User: The target is an antibiotic biosynthesis monooxygenase from Lentisphaerota.

Target sequence: MIYVLATSELNEGCKEKFLEIVKANVPKVLAEEGCIMYTPTVDFPSGLSAQKEVRANSVTFIEGWESMDHLMKHLQSAHMAEFRKNVNGMRKSSTMNVVTPA

Starting minibinder: GPEERRQRRIAWEEQRIREADSGRERAKESFRRDLAEQESRRGDPKMFASPEDAEKAIAATKEAHRLEMEYFELQRGAYEAARAELLAQ

This is the structural model for those sequences.
Amino acid sequence: MIYVLATSELNEGCKEKFLEIVKANVPKVLAEEGCIMYTPTVDFPSGLSAQKEVRANSVTFIEGWESMDHLMKHLQSAHMAEFRKNVNGMRKSSTMNVVTPA
Amino acid sequence: GPEERRQRRIAWEEQRIREADSGRERAKESFRRDLAEQESRRGDPKMFASPEDAEKAIAATKEAHRLEMEYFELQRGAYEAARAELLAQ
């Protein structure tokens, strides 16, 4: 069981179009073998002091994969290559954390 | 073999459809409860520091619900399509 937390910081004015492209791609990812979860999220204004900032231009993907092999196949898939092409130039930076239950 | 794998995949998609439907109904119940509490306590300084803060929290709750319902539709649609494709084989 592999979880992924991937956050993209988007260029100003790109969030709406980025999310449109993401939403078109979500069903394709959910249909992949070994995809347990694939959820694009945005920051929620919780009011909790530990939440230092509500990031207006961030999208965080919360993912679950049966194995590292399934995650690798996902990253190499044709629809992910097309996704990367379609969002080219929209992301200022990205981070990825690949984690497993402790 | 291949037919057993196909049947397991169909069962898995059917389970994911049931989970999505159940999750959607729980989300609707949570939204109704959370919104009702926010609205009933709109003027309560223990819950909201100001009327402006109350309105922001209520708007955020409504927007989160809208986004969550939209995601459940995408999720269910993907599972239905996958199931339909497997049944057609």
């Amino acid at each position: 069981m592999i979880y992924v937390l991937a956050t993209s910081e988007l260029n100003e004015g790109c969030k709406e179009k980025f999310l449109e492209i993401v939403k078109a791609n979500v069903p394709k990812v959910l249909a992949e073998e070994g995809c347990i979860m694939y959820t694009p999220t945005v920051d929620f204004p919780s009011g909790l002091s530990a939440q230092k900032e509500v990031r207006a231009n961030s999208v965080t993907f919360i993912e679950g994969w049966e194995s590292m092999d399934h995650l690798m196949k996902h990253l190499q898939s044709a629809h992910m290559a097309e996704f990367r092409k379609n969002v080219n130039g929209m992301r200022k930076s990205s981070t990825m954390n690949v984690v497993t239950p402790a | 073999g291949p037919e057993e794998r196909r049947q397991r995949r169909i069962a898995w998609e059917e389970q994911r459809i049931r989970e999505a439907d159940s999750g959607r109904e729980r989300a609707k119940e949570s939204f109704r409860r959370d919104l009702a509490e926010q609205e009933s306590r709109r003027g309560d300084p223990k819950m909201f520091a100001s009327p402006e803060d109350a309105e922001k929290a209520i708007a955020a709750t409504k927007e989160a619900h809208r986004l969550e319902m939209e995601y459940f539709e995408l999720q269910r649609g993907a599972y239905e399509a996958a199931r339909a494709e497997l049944l057609a084989q």

Model: The structures and binding effects discussed here are computed, so experiments might show something different.

User: What happens with R16->K and L67->K in the binder?

Model: This variant ranks far worse than the start. R16, on the binder's first helix, hydrogen bonds to the backbone of target L30 and C35, while L67, on the second, grazes target V42. With the lysines, the binder has no reliable placement. Lysine may be a poor substitute for arginine's longer reach and broad hydrogen-bonding group, but either replacement could be responsible.

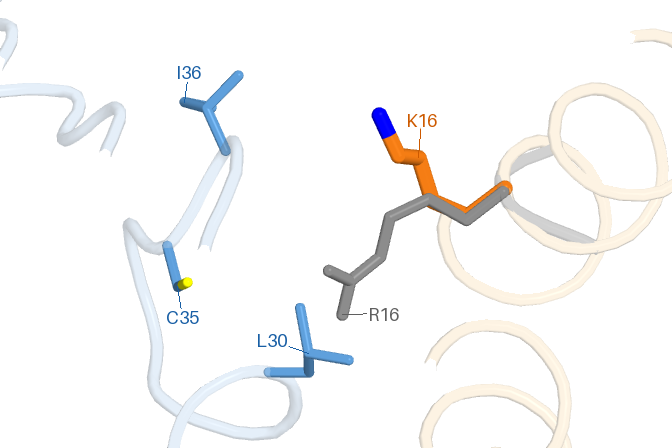
R16->K overlaid on the earlier design's pose, with the old side chain gray, the new one orange and target L30, C35 and I36 blue. Dashes in these pictures mark polar contacts in a single prediction; the text goes by what most predictions agree on, which may be fewer bonds.

User: How about A64->M with Q75->R?

Model: Predicted binding is far weaker, so the start remains the best design so far. On the second helix, A64 rests against target F44 and Q75 against target L30. Both new side chains are longer and might crowd these hydrophobic contacts, though the variant's pose is too uncertain to show it.

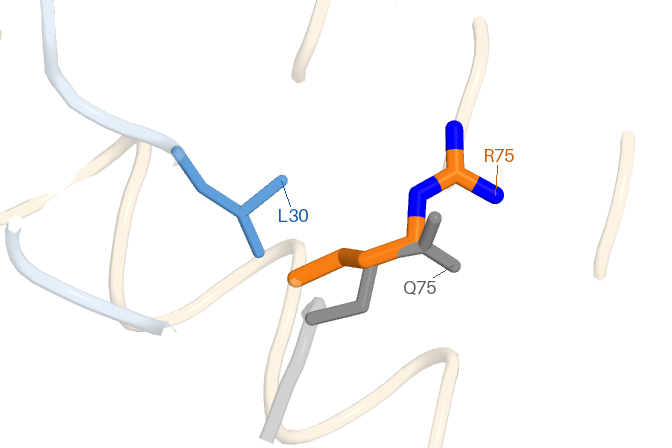
Q75->R beside target L30.

User: And A78->S with Y79->A?

Model: The pair comes out far behind in the prediction. Binder A78 sits against target P27 and L30, and binder Y79 also covers L30. No dependable complex emerges afterward. Adding a hydroxyl and removing an aromatic ring plausibly spoils the match to this nonpolar patch of target helix.

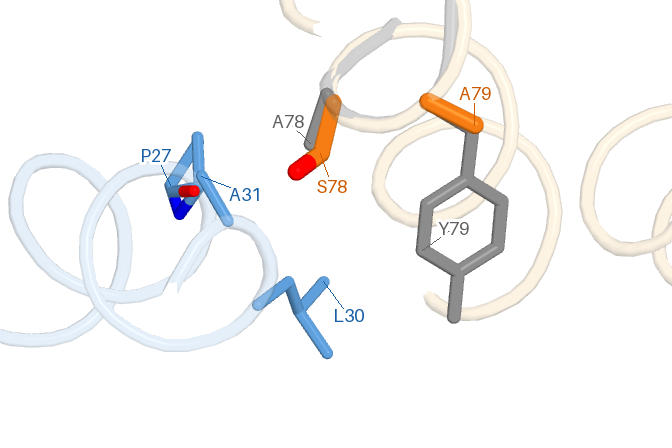
A78->S and Y79->A overlaid on the earlier pose, with target P27, L30 and A31.

User: What does Q75->A do?

Model: It ranks better and becomes the best design so far. Glutamine lies against target L30, whereas alanine only brushes it. Meanwhile, binder W12 gains contact with target I36, and binder L74 with target V26 and P27. The smaller side chain may let the surrounding hydrophobic residues settle closer.

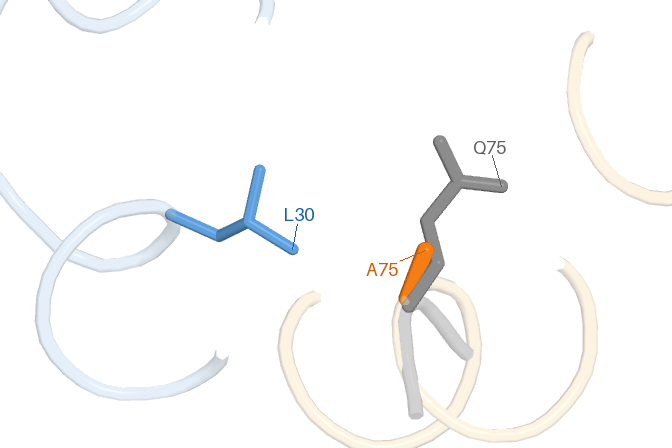
Q75->A next to target L30.

User: Keeping A75, what about E13->F?

Model: This variant is predicted to bind far more weakly and is set aside. E13, on the binder's first helix, has no lasting contact with the target, and the phenylalanine variant cannot be placed with confidence. The contacts do not explain the drop.

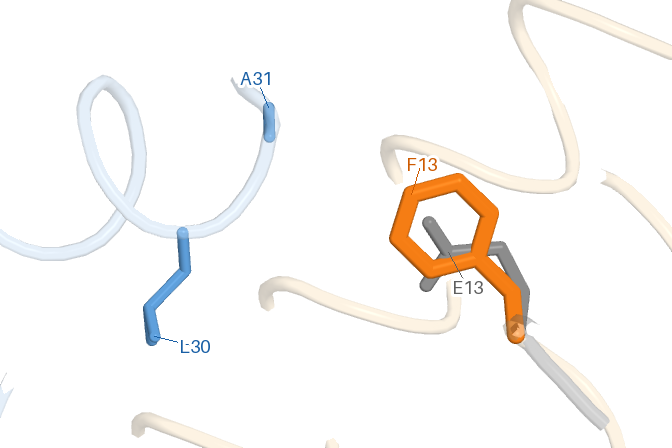
E13->F overlaid on the earlier pose, near target L30 and A31.

User: How does A60->N fare?

Model: It is computed to be strongly unfavorable. A60, on the binder's second helix, nestles against target F44 and P45, and with asparagine the binding arrangement becomes uncertain. A methyl group probably suits these nonpolar rings better than a larger amide that needs hydrogen-bond partners.

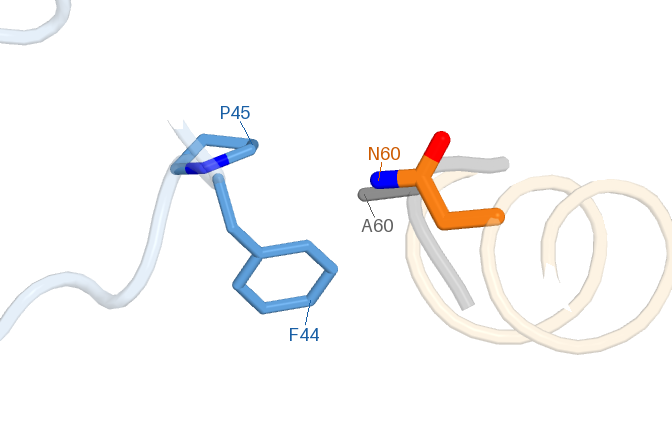
A60->N beside target F44 and P45.

User: What about L74->M together with Y79->M?

Model: That ranks far worse. Binder L74 fits against target K23, V26 and P27, and binder Y79 against target L30, while the methionine variant finds no clear pose. Hydrophobicity alone seems insufficient here: the branched leucine, the flat ring or both may matter for their shape.

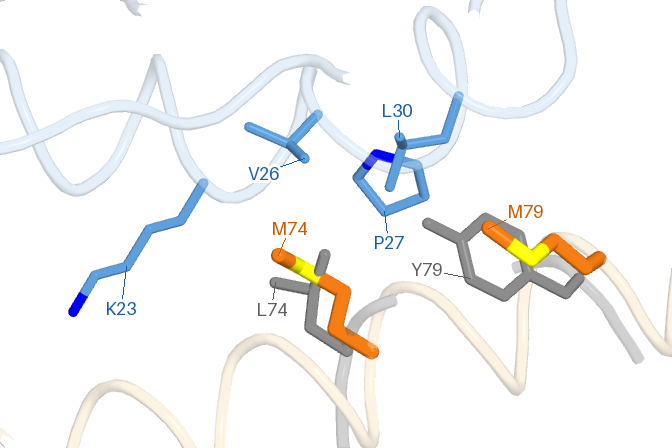
L74->M and Y79->M with target K23, V26, P27 and L30.

User: And W12->D with A60->F?

Model: Predicted binding is much weaker. Binder W12 covers target I36, and binder A60 meets target F44 and P45; the new residues have no trustworthy placement. A charge beside isoleucine or a bulky ring in alanine's space could each be costly, and this variant cannot separate them.

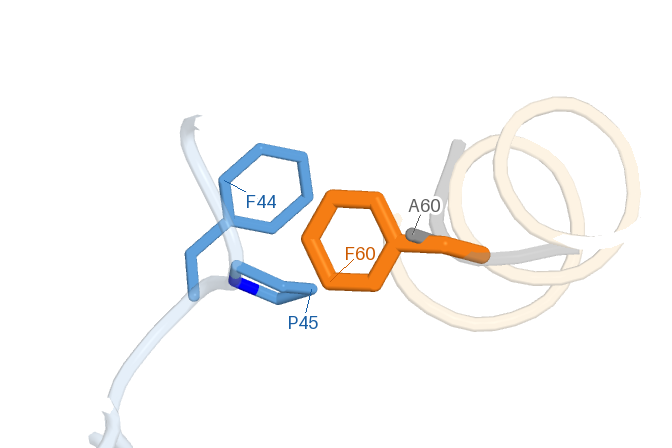
A60->F overlaid on the earlier pose, with target F44 and P45.

User: What comes of F72->L?

Model: It comes out ahead in the prediction, so L72 joins A75 in the best design so far. Neither side chain at this second-helix position keeps contact with the target. An effect on the binder's own packing is possible, but the interface contacts offer no explanation.

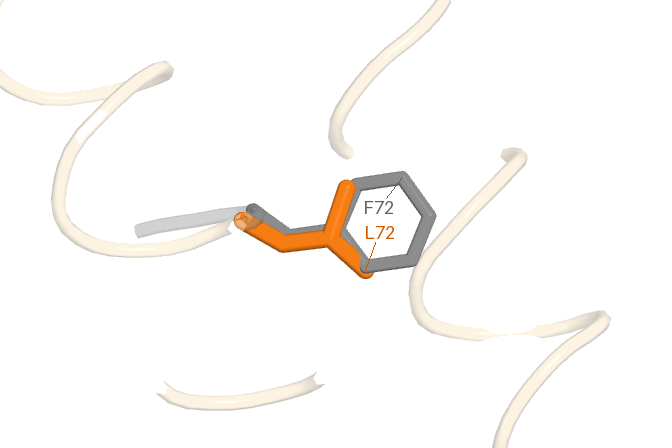
F72->L, with no target residue near enough to draw.

User: What about T61->S?

Model: Predicted binding is essentially unchanged, and the binder keeps T61. Threonine and serine both just skim target F44 from the second helix, suggesting that threonine's extra methyl group contributes little.

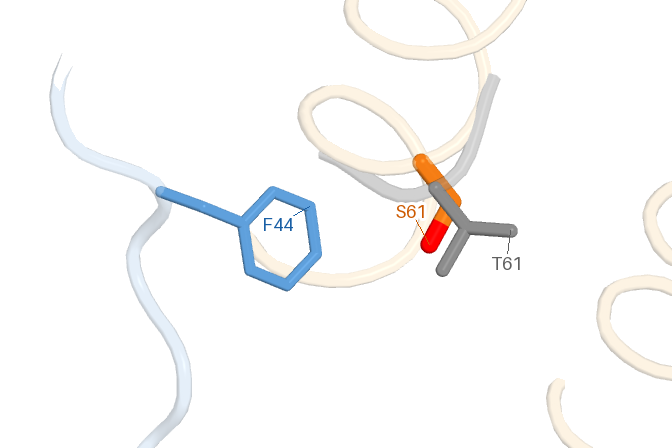
T61->S near target F44.

User: How does E13->F do when combined with A57->L?

Model: The combination is predicted to bind more tightly, and both replacements carry forward. Neither old residue has a steady target contact, but F13 now lies against target A31, and L57, on the second helix, reaches target F44. Binder R5 gains a salt bridge to target E33, and binder R9 a hydrogen bond to the A31 backbone, while binder R16 loses its bond to the backbone of target L30.

Added hydrophobic contact at separate patches may steady the interface. Since E13->F alone ranks far worse, its effect appears to depend on context, which here includes both L57 and L72.

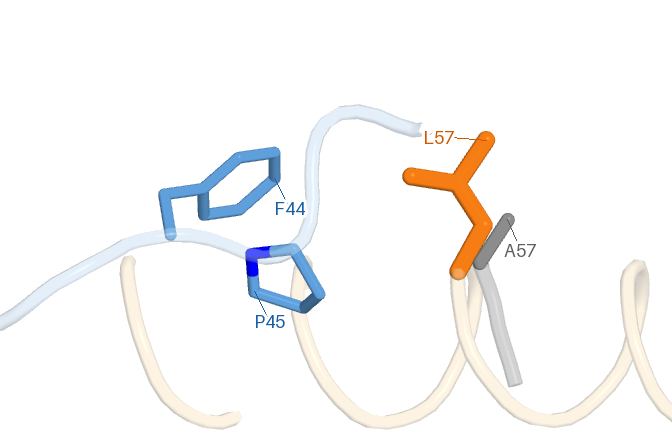
A57->L beside target F44 and P45.

User: What happens with R5->K and Q15->L?

Model: This variant ranks better and is now the best design so far. Both positions are on the first helix. K5 preserves arginine's salt bridge to target E33, and position 15 has no persistent target contact before or after. Binder R16 gains a hydrogen bond to the backbone of target I36. That bond, or leucine's tendency to form helices, might help, but neither replacement can take the credit alone.

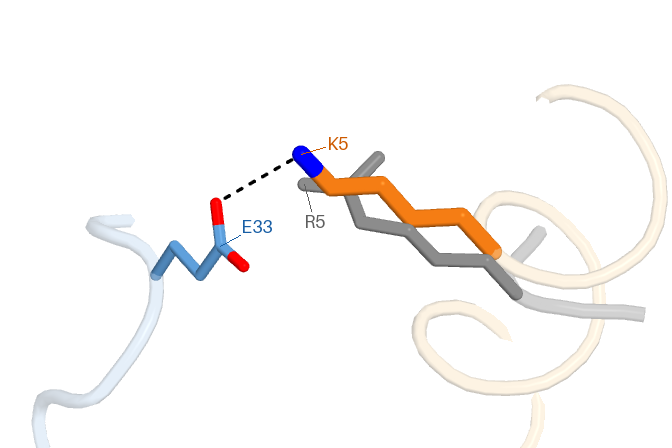
R5->K with target E33.

User: And K5->N with F13->W?

Model: Together they are computed to be highly unfavorable. The short, neutral asparagine loses the salt bridge to target E33. Tryptophan touches target L30 as well as A31, but binder R9 loses its bond to the A31 backbone, and binder A78 its contact with L30. The missing charge, displacement by the larger ring or both could account for the result.

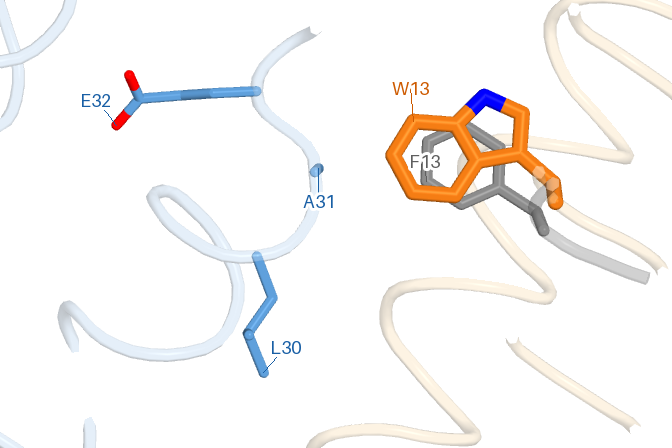
F13->W near target L30, A31 and E32.

User: What does A20->L do?

Model: It ranks about the same, so the binder retains A20. Neither alanine nor leucine engages the target steadily from this first-helix position, so the added bulk apparently has little to act on.

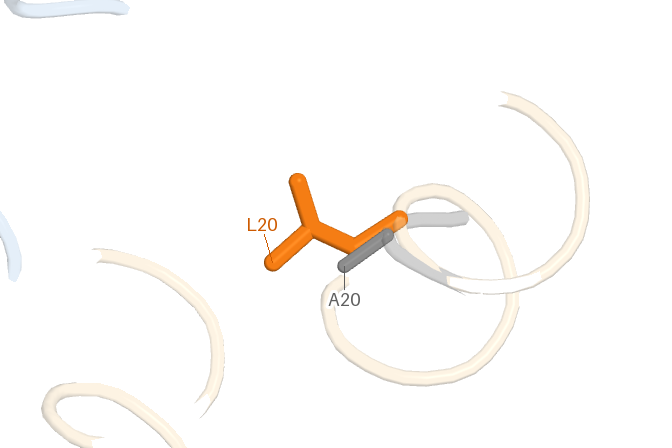
A20->L, with no target residue close enough to show.

User: How about R9->W with W12->F?

Model: The variant falls far behind in the prediction. Binder position 9 trades its hydrogen bond to the backbone of target A31 for contact with target E33. At position 12, tryptophan's packing against target I36 gives way to a glancing contact with target C35. Binder R16 now leans on I36, but the new contacts seem a poor exchange for the old ones.

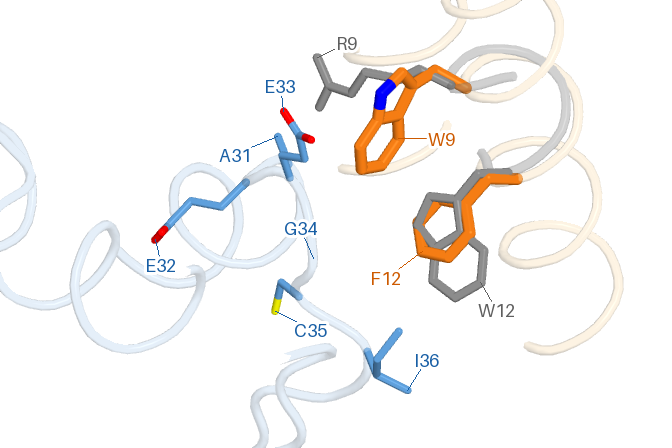
R9->W and W12->F with target A31, E32, E33, G34, C35 and I36.

User: And L67->W?

Model: Predicted binding is weaker, so the binder keeps L67. Leucine lightly touches target V42, whereas tryptophan lies against target K23, as binder E70 now also does. The large ring may disturb the surroundings of the salt bridge between E70 and K23, though the contacts do not establish a cause.

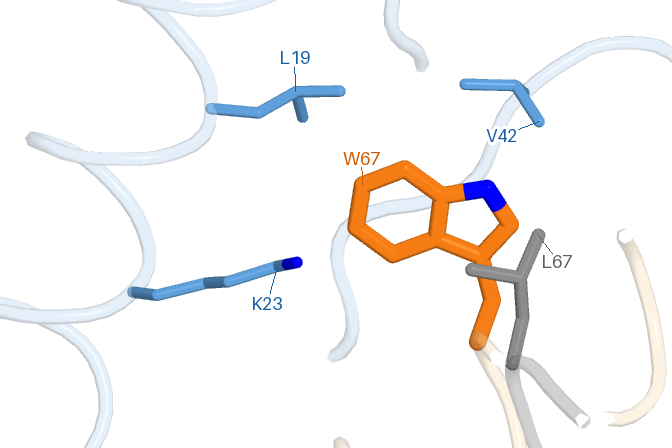
L67->W with target L19, K23 and V42.

User: Which design is best overall, and what does this target want from a binder?

Model: The best carries R5->K, E13->F, Q15->L, A57->L, F72->L and Q75->A. It ranks far better than the start, and its interface is predicted with confidence.

Final sequence: GPEEKRQRRIAWFELRIREADSGRERAKESFRRDLAEQESRRGDPKMFASPEDAEKLIAATKEAHRLEMEYLELARGAYEAARAELLAQ

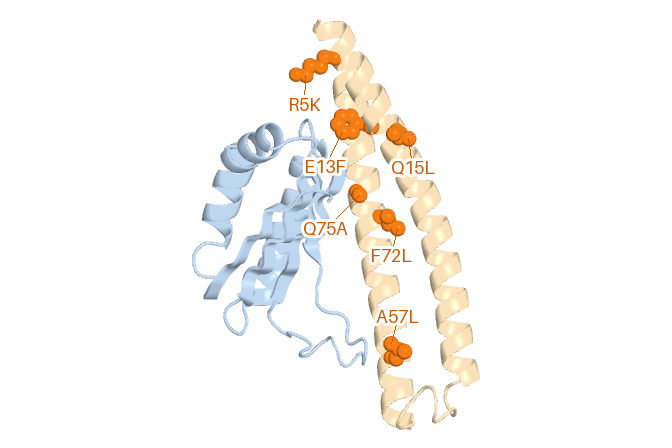
The whole final complex, with the target pale blue, the binder pale orange and the side chains that differ from the start as orange spheres.

On the binder's first helix, the predictions favor a mix of positive and aromatic side chains. K5 pairs with target E33, while R9 and R16 hydrogen bond to the target backbone at A31 and I36. W12 covers target I36, and F13 meets target A31, although F13 is favored only in designs that also have L57 and L72.

On the second helix, they favor closely fitted hydrophobic groups. L57 and the small A60 and A64 gather around target F44, while L74, A78 and Y79 cover the target helix from K23 to L30, with a small alanine at 75 and leucine at the noncontacting position 72. Binder E70 pairs with target K23, and binder Y71 hydrogen bonds to target T39 and the Y38 backbone while resting on T39 and P40, though no variant tests either binder residue.

The predictions argue against asparagine at binder position 60 and tryptophan at 67. With less certainty, because the replacements come in pairs, they also discourage removing the charge at 5, enlarging 13 beyond phenylalanine, adding bulk at 60, 64 or 75, and replacing R9, W12, R16, L74, A78 or Y79.